# Reshaping a nanobody against FlgN

The nanobody studied here covers a helical surface of the flagellar protein FlgN from Thermosipho. Small alanines and larger hydrophobic side chains share this surface with lysine, glutamate and asparagine.

Target sequence: MKDLLKNQINLLKSIIESFKLAERALIEKDVQNLTRHISKVEEYSFDFERLEEELNKEINKMGYKSIKEYIEKTNDSEVAYLLATLVENLNELTIVMSNFKNLVDFENKYFEFIKSLFSNSSTTSTYTKKGYGVNQKSLIDKVY

Starting nanobody: EVQLVESGGGLVQAGGSLRLSCVASGIDILSSFMAWYRQPPGNERDWVATILLDFTKYADSVKGRFTVSRDNAKNTLYLQMNSLEPEDTATYYCWDFEHNIWGQGTLVTVSS

This is the structural model for those sequences.
């Protein structure tokens, strides 16, 4: 349980860093690095979801329906500390994702405006259309 | 409907103390996973402290100076802030994890 939480925290930190690097690449219009960093976000997000499934199985095997119930019944202070750390990183990820999405939306509108003046080609801002990363609502549902 | 209302902010001199309150309605704070965040002027929100059941966790920048507590009878979360520094100047928010609900915030200004 504790190792799964530690690994999830490290994955969240890697996702956050990859989004920050993607944001910088987008501002600099560096398409190759943008694509690379977004691919890393996808990779880390899949690994994060796998660890969530393993964590849920471990909690259920112990006879609890949630990590909150486990902490409440056992007073495991280390698990409580790790959960608090995980949630703090989830909240930071939400902020970083929102900033990146706003930036992508602004850049897409600018390119579409210029293209409508001179060209018939559509923008290829694939991140906005595909969506990426961990969904806070899904994680909230799994914790509670 | 879940609501969080912060209060207790104000102007205080460096080295002073202040206690913030977050009154909750629509949830029972005893079993809640809640946190304090702050947003310095012109900056993004930063995590300050978390409370989960009886467990607390603090950001390094406030550890030893700030204390989170609850009052069950008033359904209120507190942030006791001691030895305040100008860098503590921010709008302070309480946050509930389960509902992803923020209060409106309370401004704390720490002068010279």
């Amino acid at each position: 349980m504790k190792d799964l939480l530690k690994n999830q925290i490290n994955l969240l930190k890697s996702i956050i860093e990859s989004f920050k690097l993607a944001e910088r690449a987008l501002i600099e219009k560096d398409v190759q690095n943008l694509t690379r960093h977004i691919s890393k976000v996808e990779e880390y997000s899949f690994d994060f979801e796998r660890l969530e499934e393993e964590l849920n199985k471990e909690i259920n095997k112990m006879g609890y329906k949630s990590i909150k119930e486990y902490i409440e019944k056992t007073n495991d202070s280390e698990v409580a500390y790790l959960l608090a750390t995980l949630v703090e990183n989830l909240n930071e990820l939400t902020i970083v994702m929102s900033n990146f999405k706003n930036l992508v939306d602004f850049e897409n509108k600018y390119f579409e405006f210029i293209k409508s003046l001179f060209s018939n080609s559509s923008t290829t801002s694939t991140y906005t259309k595909k969506g990426y990363g961990v969904n806070q609502k899904s994680l909230i549902d799994k914790v509670y | 409907e879940v609501q969080l209302v912060e209060s207790g902010g104000g102007l205080v001199q460096a080295g002073g103390s202040l206690r913030l309150s977050c009154v909750a309605s629509g949830i029972d704070i005893l079993s809640s996973f809640m946190a304090w965040y702050r947003q310095p002027p012109g900056n993004e929100r930063d995590w300050v402290a978390t409370i989960l059941l009886d467990f607390t966790k603090y950001a390094d920048s406030v550890k030893g100076r700030f204390t989170v507590s609850r009052d069950n009878a008033k359904n209120t979360l507190y942030l006791q802030m001691n030895s305040l520094e100008p860098e503590d100047t921010a709008t302070y928010y309480c946050w509930d994890f389960e509902h992803n609900i923020w209060g409106q915030g309370t401004l704390v200004t720490v002068s010279s």

Residues are numbered sequentially along each chain, not by an antibody scheme. Nothing here comes from an assay: all structures and effects on binding are model predictions. Every replacement is made in the binder and judged against the working design, meaning the best so far.

## p.Leu53Ile/p.Glu98Pro

What happens with an isomer of leucine in CDR2 and a proline in CDR3?

Result: The pair is predicted to be strongly deleterious and is dropped. Beforehand, binder Leu53 rests on target Ile71 and Glu72, while binder Glu98 grazes target Tyr144. The variant cannot be placed reliably, so contacts cannot show which replacement is responsible.

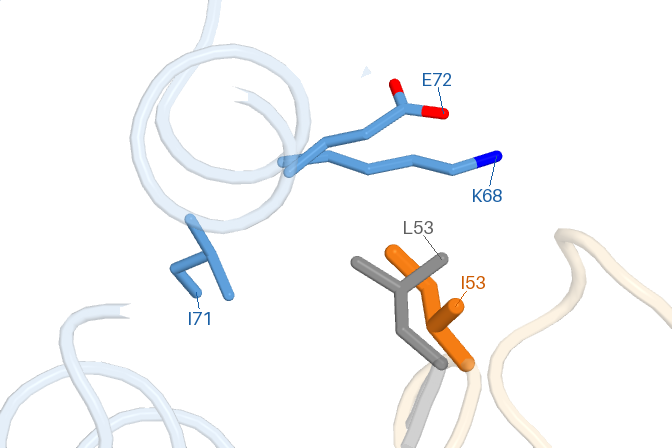
p.Leu53Ile, overlaid on the earlier pose near target Lys68, Ile71 and Glu72, with the old side chain gray, the new one orange and target residues blue. Throughout, dashed lines are the polar contacts of just the one model drawn; only those that persist from model to model count as bonds in the text.

## p.Phe33Ile/p.Glu98Asp

How does the design fare with isoleucine for a CDR1 ring and a shorter acid in CDR3?

Result: It is expected to be a stronger binder and becomes the working design. Binder Phe33 lies against target Leu83, Ala84 and Val87, whereas Ile33 meets Lys68 and Val87. Binder position 98 trades a glancing contact with target Tyr144 for a salt bridge to Lys68, and binder Phe97 gains target Leu90. Both shape and charge pairing may contribute.

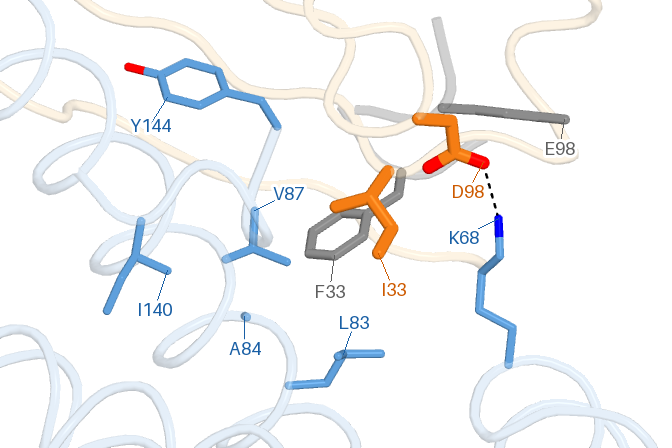
p.Phe33Ile/p.Glu98Asp with target Lys68, Leu83, Ala84, Val87 and Tyr144.

## p.Phe55Val

What is the effect of a small, branched side chain at this CDR2 position?

Result: Valine is predicted to destabilize the complex greatly, so Phe55 stays. The ring spans target Ile71, Asn75, Ser77 and Ala80, while valine touches Ser77, Ala80 and Tyr81. Binder Trp102 also loses target Asn91. Valine may be a poor substitute for a broad, flat ring.

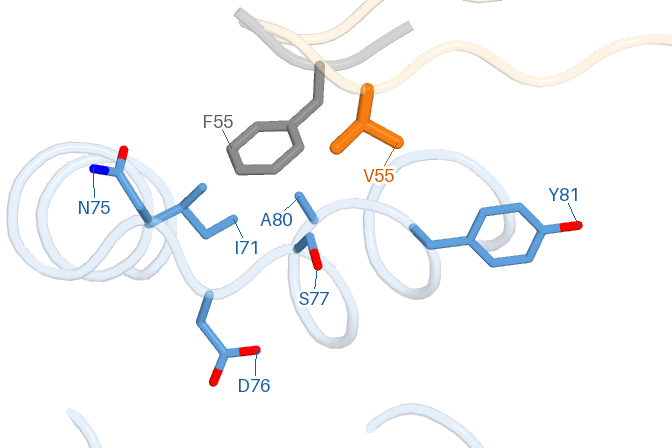
p.Phe55Val with target Ile71, Asn75, Ser77, Ala80 and Tyr81.

## p.Thr50Asn/p.Phe55Asn

What follows when two CDR2 residues become asparagine?

Result: The predicted effect is strongly negative, and neither is kept. In the working design, binder Thr50 brushes target Ala84 and Glu88, and binder Phe55 covers the target patch around Ala80. The variant has no dependable pose. Losing the ring is a plausible cause, but the two effects cannot be separated.

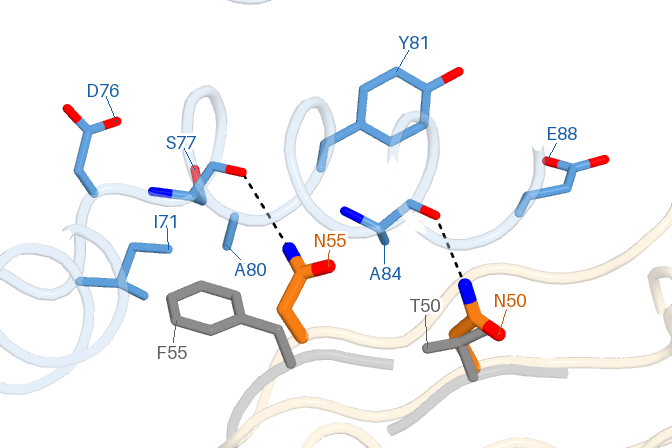
p.Thr50Asn/p.Phe55Asn with target Ile71, Ser77, Ala80, Tyr81, Ala84 and Glu88.

## p.Leu52Ile

Does it matter where this CDR2 side chain branches?

Result: Isoleucine is predicted to stabilize the complex and is carried forward. Leucine contacts target Lys68, Ala80 and Leu83, while isoleucine settles on Leu83 and Ala84. Branching nearer the backbone may fit this nonpolar patch better, even though binder Tyr37 loses its hydrogen bond to target Asn91.

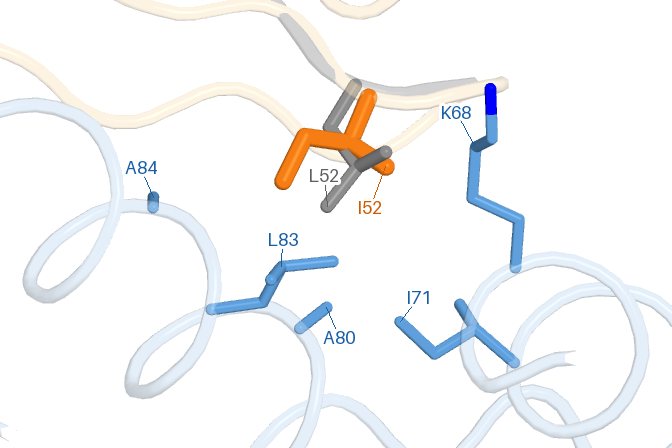
p.Leu52Ile with target Lys68, Ala80, Leu83 and Ala84.

## p.Phe55Leu

How does leucine compare with the aromatic ring in CDR2?

Result: This design is expected to be a much weaker binder and is set aside. Both side chains touch target Ala80 and Tyr81. Binder Thr50 gains a hydrogen bond to target Glu88, while binder Lys57 loses target Ala84. Since the partners of position 55 are unchanged, ring shape may matter beyond hydrophobicity.

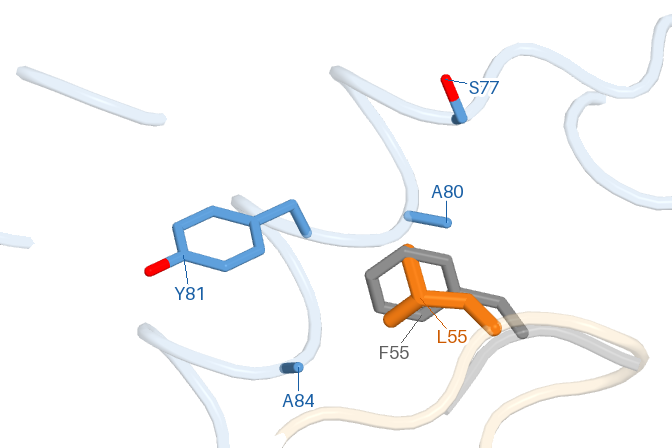
p.Phe55Leu with target Ser77, Ala80, Tyr81 and Ala84.

## p.Ile52Val

What does trimming one carbon from this CDR2 residue do?

Result: The replacement is predicted to be neutral, and Ile52 remains. Valine keeps target Ala84 but not Leu83, and binder Tyr37 regains its hydrogen bond to target Asn91. Valine and isoleucine both branch at the beta carbon, which may be the feature this position favors.

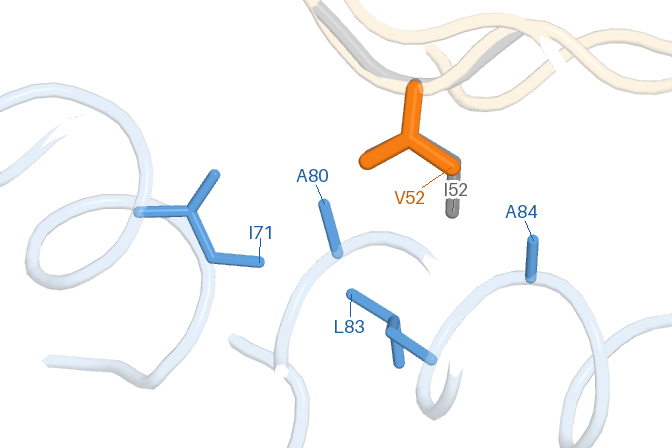
p.Ile52Val near target Leu83 and Ala84, with the old binder overlaid on the new pose.

## p.Lys57Arg

What happens when one positive side chain replaces another in CDR2?

Result: Arginine is predicted to destabilize the complex, so Lys57 stays. Both residues lie against target Tyr81 and Ala84 and form a salt bridge with Glu88. Arginine adds a hydrogen bond to that tyrosine and packing against the glutamate, which also bonds to binder Thr50. Meanwhile, binder Phe55 leaves target Tyr81 for Ile71 and Asn75. That shift may outweigh the added contacts.

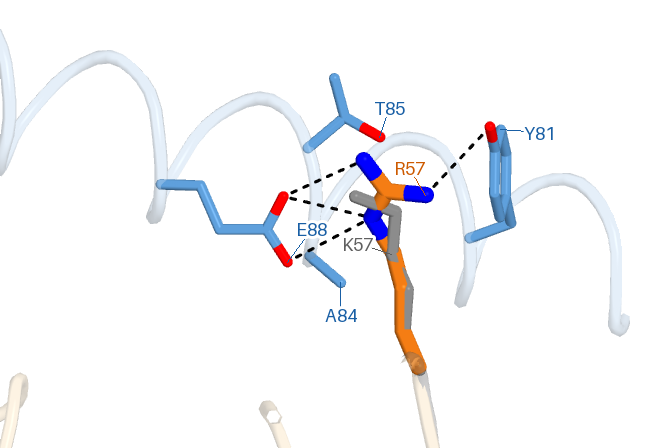
p.Lys57Arg near target Tyr81, Ala84 and Glu88, with the old binder overlaid on the new pose.

## p.Ser31Gly/p.Phe55Ile

How do glycine in CDR1 and isoleucine in CDR2 fare together?

Result: They are predicted to be highly deleterious and are discarded. Binder position 31 keeps its backbone hydrogen bond to target Lys68. Binder position 55 moves from target Ala80 and Tyr81 to Ser77 and Ala80, and binder Tyr37 regains its bond to target Asn91. Ring loss fits the earlier outcomes, though glycine's flexibility could add to the cost.

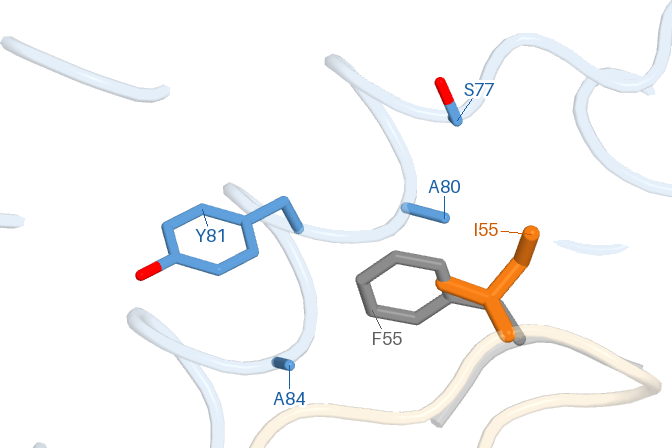
p.Phe55Ile with target Ser77, Ala80, Tyr81 and Ala84.

## p.Ile33Leu/p.Leu53Ser

What comes of pairing leucine in CDR1 with a small polar residue in CDR2?

Result: A much weaker binder is expected, and the working design stands. Binder Ile33 reaches target Lys68, Leu83 and Val87, but leucine misses the lysine. Binder Ser53 loses target Ile71 and only skims Glu72. Binder Tyr37 recovers its bond to target Asn91. Reduced packing at either replaced position could be responsible.

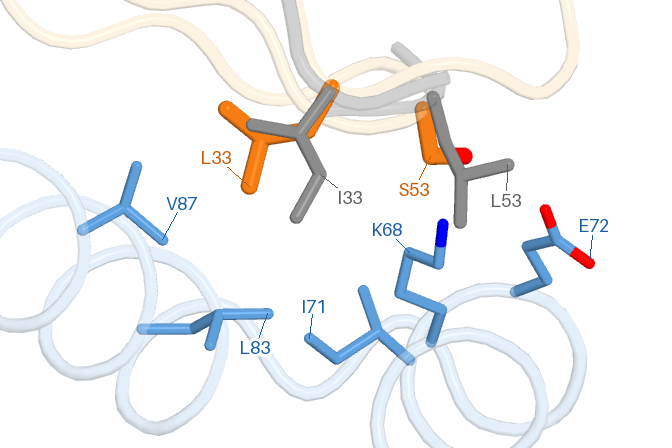
p.Ile33Leu/p.Leu53Ser with target Lys68, Ile71, Glu72, Leu83 and Val87.

## p.Phe97Tyr

What does adding a hydroxyl to this CDR3 ring do?

Result: The predicted effect is negligible, and Phe97 is retained. Either ring sits against target Val87 and Leu90, suggesting that the shared aromatic surface does the packing and the hydroxyl is simply tolerated.

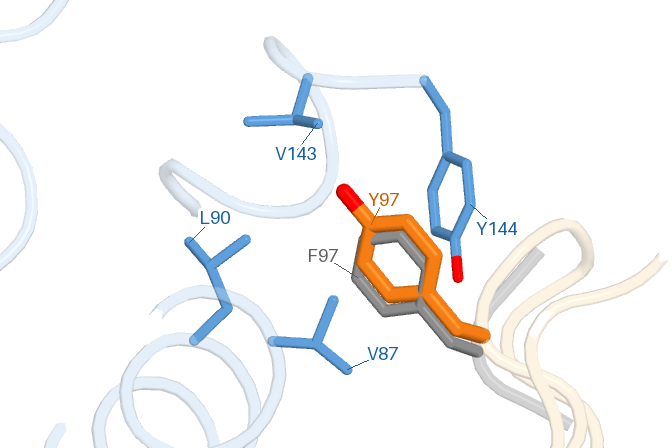
p.Phe97Tyr with target Val87, Leu90, Val143 and Tyr144.

## p.Trp95Gln

What happens when a bulky CDR3 aromatic becomes an amide?

Result: The replacement is predicted to be beneficial and joins the working design. Tryptophan presses against target Val87 and Asn91, whereas glutamine forms a hydrogen bond with Asn91. Binder Tyr37 also bonds to that asparagine again, while binder Trp102 loses contact with it. The target's amide probably suits polar partners better than a large ring.

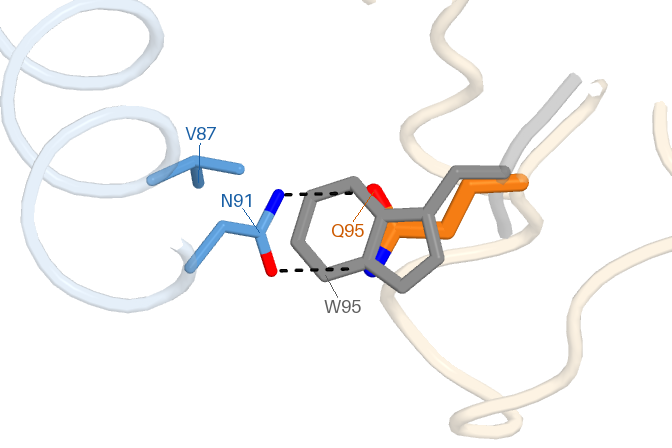
p.Trp95Gln with target Val87 and Asn91.

## p.Ser31Gly/p.Asp96Gly

What is the effect of placing glycine in both CDR1 and CDR3?

Result: The predicted effect is negative, so neither is adopted. Binder position 31 retains its backbone bond to target Lys68, and binder position 96 has no persistent target contact before or after. The contacts do not explain the outcome, although looser loops are one possibility.

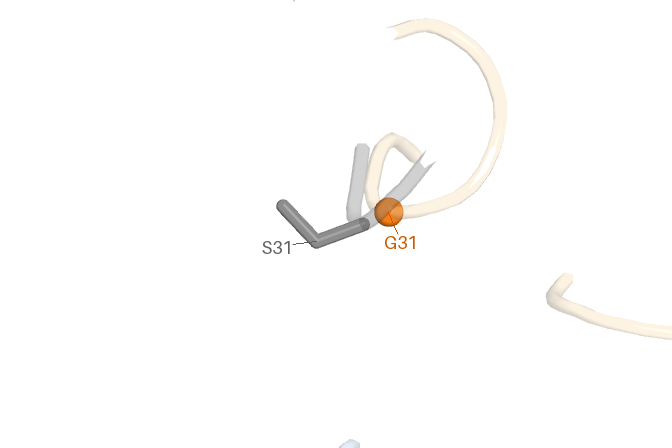
p.Ser31Gly, with no target residue near enough to be drawn.

## p.Leu53Asp

How does an acid fare in place of this CDR2 leucine?

Result: Aspartate is predicted to be neutral, and Leu53 stays. The acid loses target Ile71 but still touches Glu72, bringing like charges close, while binder Phe55 gains target Ser77. This tolerance suggests that leucine is dispensable here. It also hints that the earlier pairs involving position 53 may suffer from their other replacement.

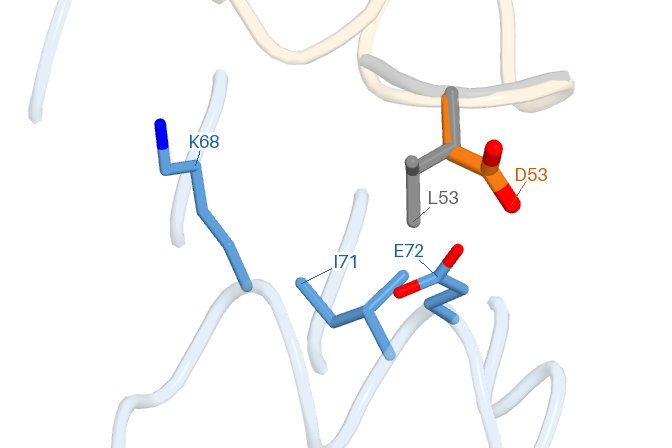
p.Leu53Asp with target Lys68, Ile71 and Glu72.

## p.Lys57Gly/p.Asn100Pro

What follows from glycine in CDR2 together with proline in CDR3?

Result: The pair is predicted to destabilize the complex severely and is dropped. In the working design, binder Lys57 lies along target Tyr81 and Ala84, hydrogen-bonds to Thr85 and pairs with Glu88. Binder Asn100 has no lasting target contact. No trustworthy pose emerges for the variant, which could reflect the missing lysine, a loop distorted by proline, or both.

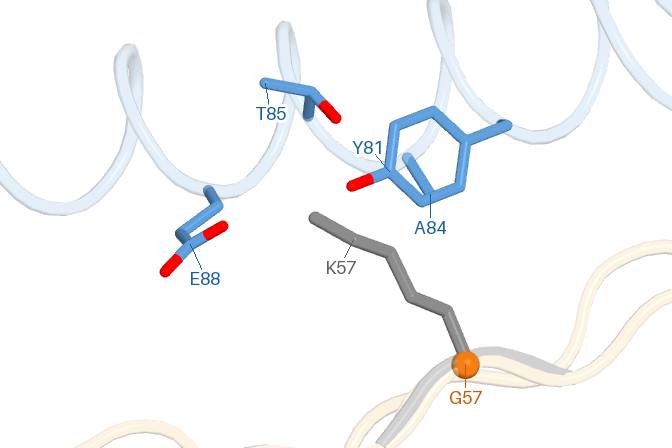
p.Lys57Gly, overlaid on the earlier pose near target Tyr81, Ala84, Thr85 and Glu88.

## p.Ile33Phe

What happens when this CDR1 position returns to its starting residue?

Result: The design is expected to be a far weaker binder, so Ile33 stays. Phenylalanine keeps target Leu83 and Val87 but loses Lys68, and binder Lys57 loses its bond to target Thr85. Because binder Asp98 is still present, this isolates a preference for isoleucine in the current setting, perhaps for its more compact shape.

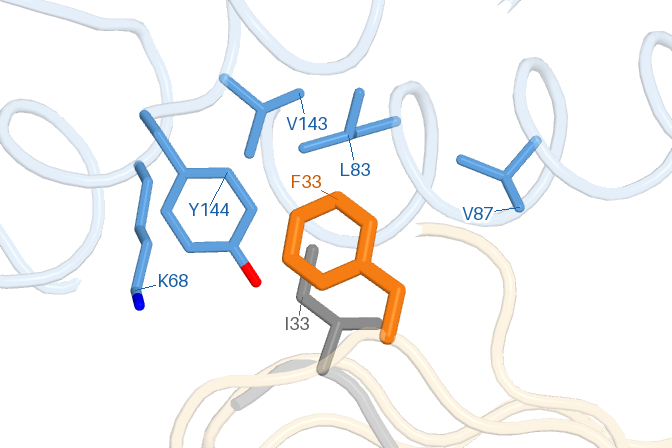
p.Ile33Phe with target Lys68, Leu83 and Val87.

## p.Phe55Leu alongside Gln95

How does this CDR2 leucine fare now that the binder carries Gln95?

Result: It is predicted to be deleterious, and Phe55 remains. Leucine again keeps target Ala80 and Tyr81, and binder Thr50 gains a bond to target Glu88. However, binder Lys57 loses target Ala84 and Thr85, suggesting that the ring helps seat the nearby lysine.

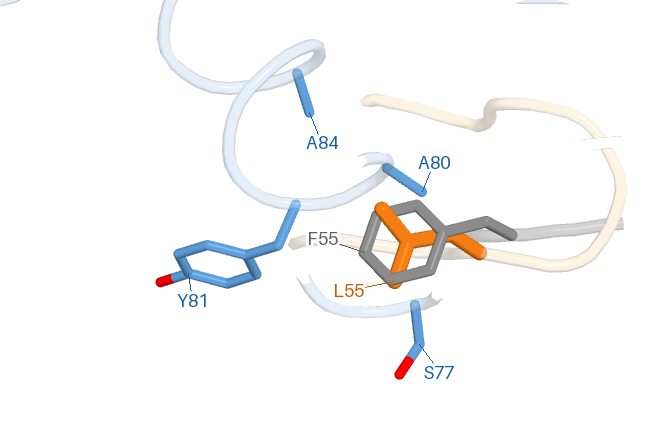
p.Phe55Leu with target Ser77, Ala80, Tyr81 and Ala84.

## The final design: p.Phe33Ile/p.Leu52Ile/p.Trp95Gln/p.Glu98Asp

The best design overall is expected to be a much stronger binder than the starting nanobody, and its interface is predicted with confidence.

Final sequence: EVQLVESGGGLVQAGGSLRLSCVASGIDILSSIMAWYRQPPGNERDWVATIILDFTKYADSVKGRFTVSRDNAKNTLYLQMNSLEPEDTATYYCQDFDHNIWGQGTLVTVSS

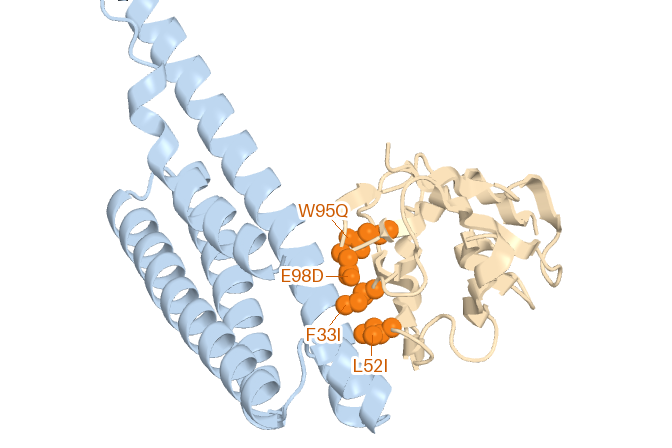
The whole final complex, with the target pale blue, the binder pale orange and side chains that differ from the start as orange spheres.

## What FlgN wants from a binder

Over target Leu83, Ala84 and Val87, the predictions favor compact, beta-branched side chains: isoleucine at binder position 33, and isoleucine or valine at 52. Rings flank these, with binder Phe55 on target Ala80 and Tyr81, and binder Phe97 or Tyr97 on target Val87 and Leu90.

The favored designs also match polar groups. Binder Gln95 and framework Tyr37 hydrogen-bond to target Asn91, and binder Lys57 engages target Thr85 and Glu88. Target Lys68 meets the binder's Ser31 backbone and Asp98, although that acid is never tested alone. Binder position 53 accepts leucine or aspartate.

The predictions argue against removing the binder's ring at 55, restoring one at 33 or 95, or using arginine at 57. New loop glycines and prolines also warrant caution, though they appear only in paired replacements.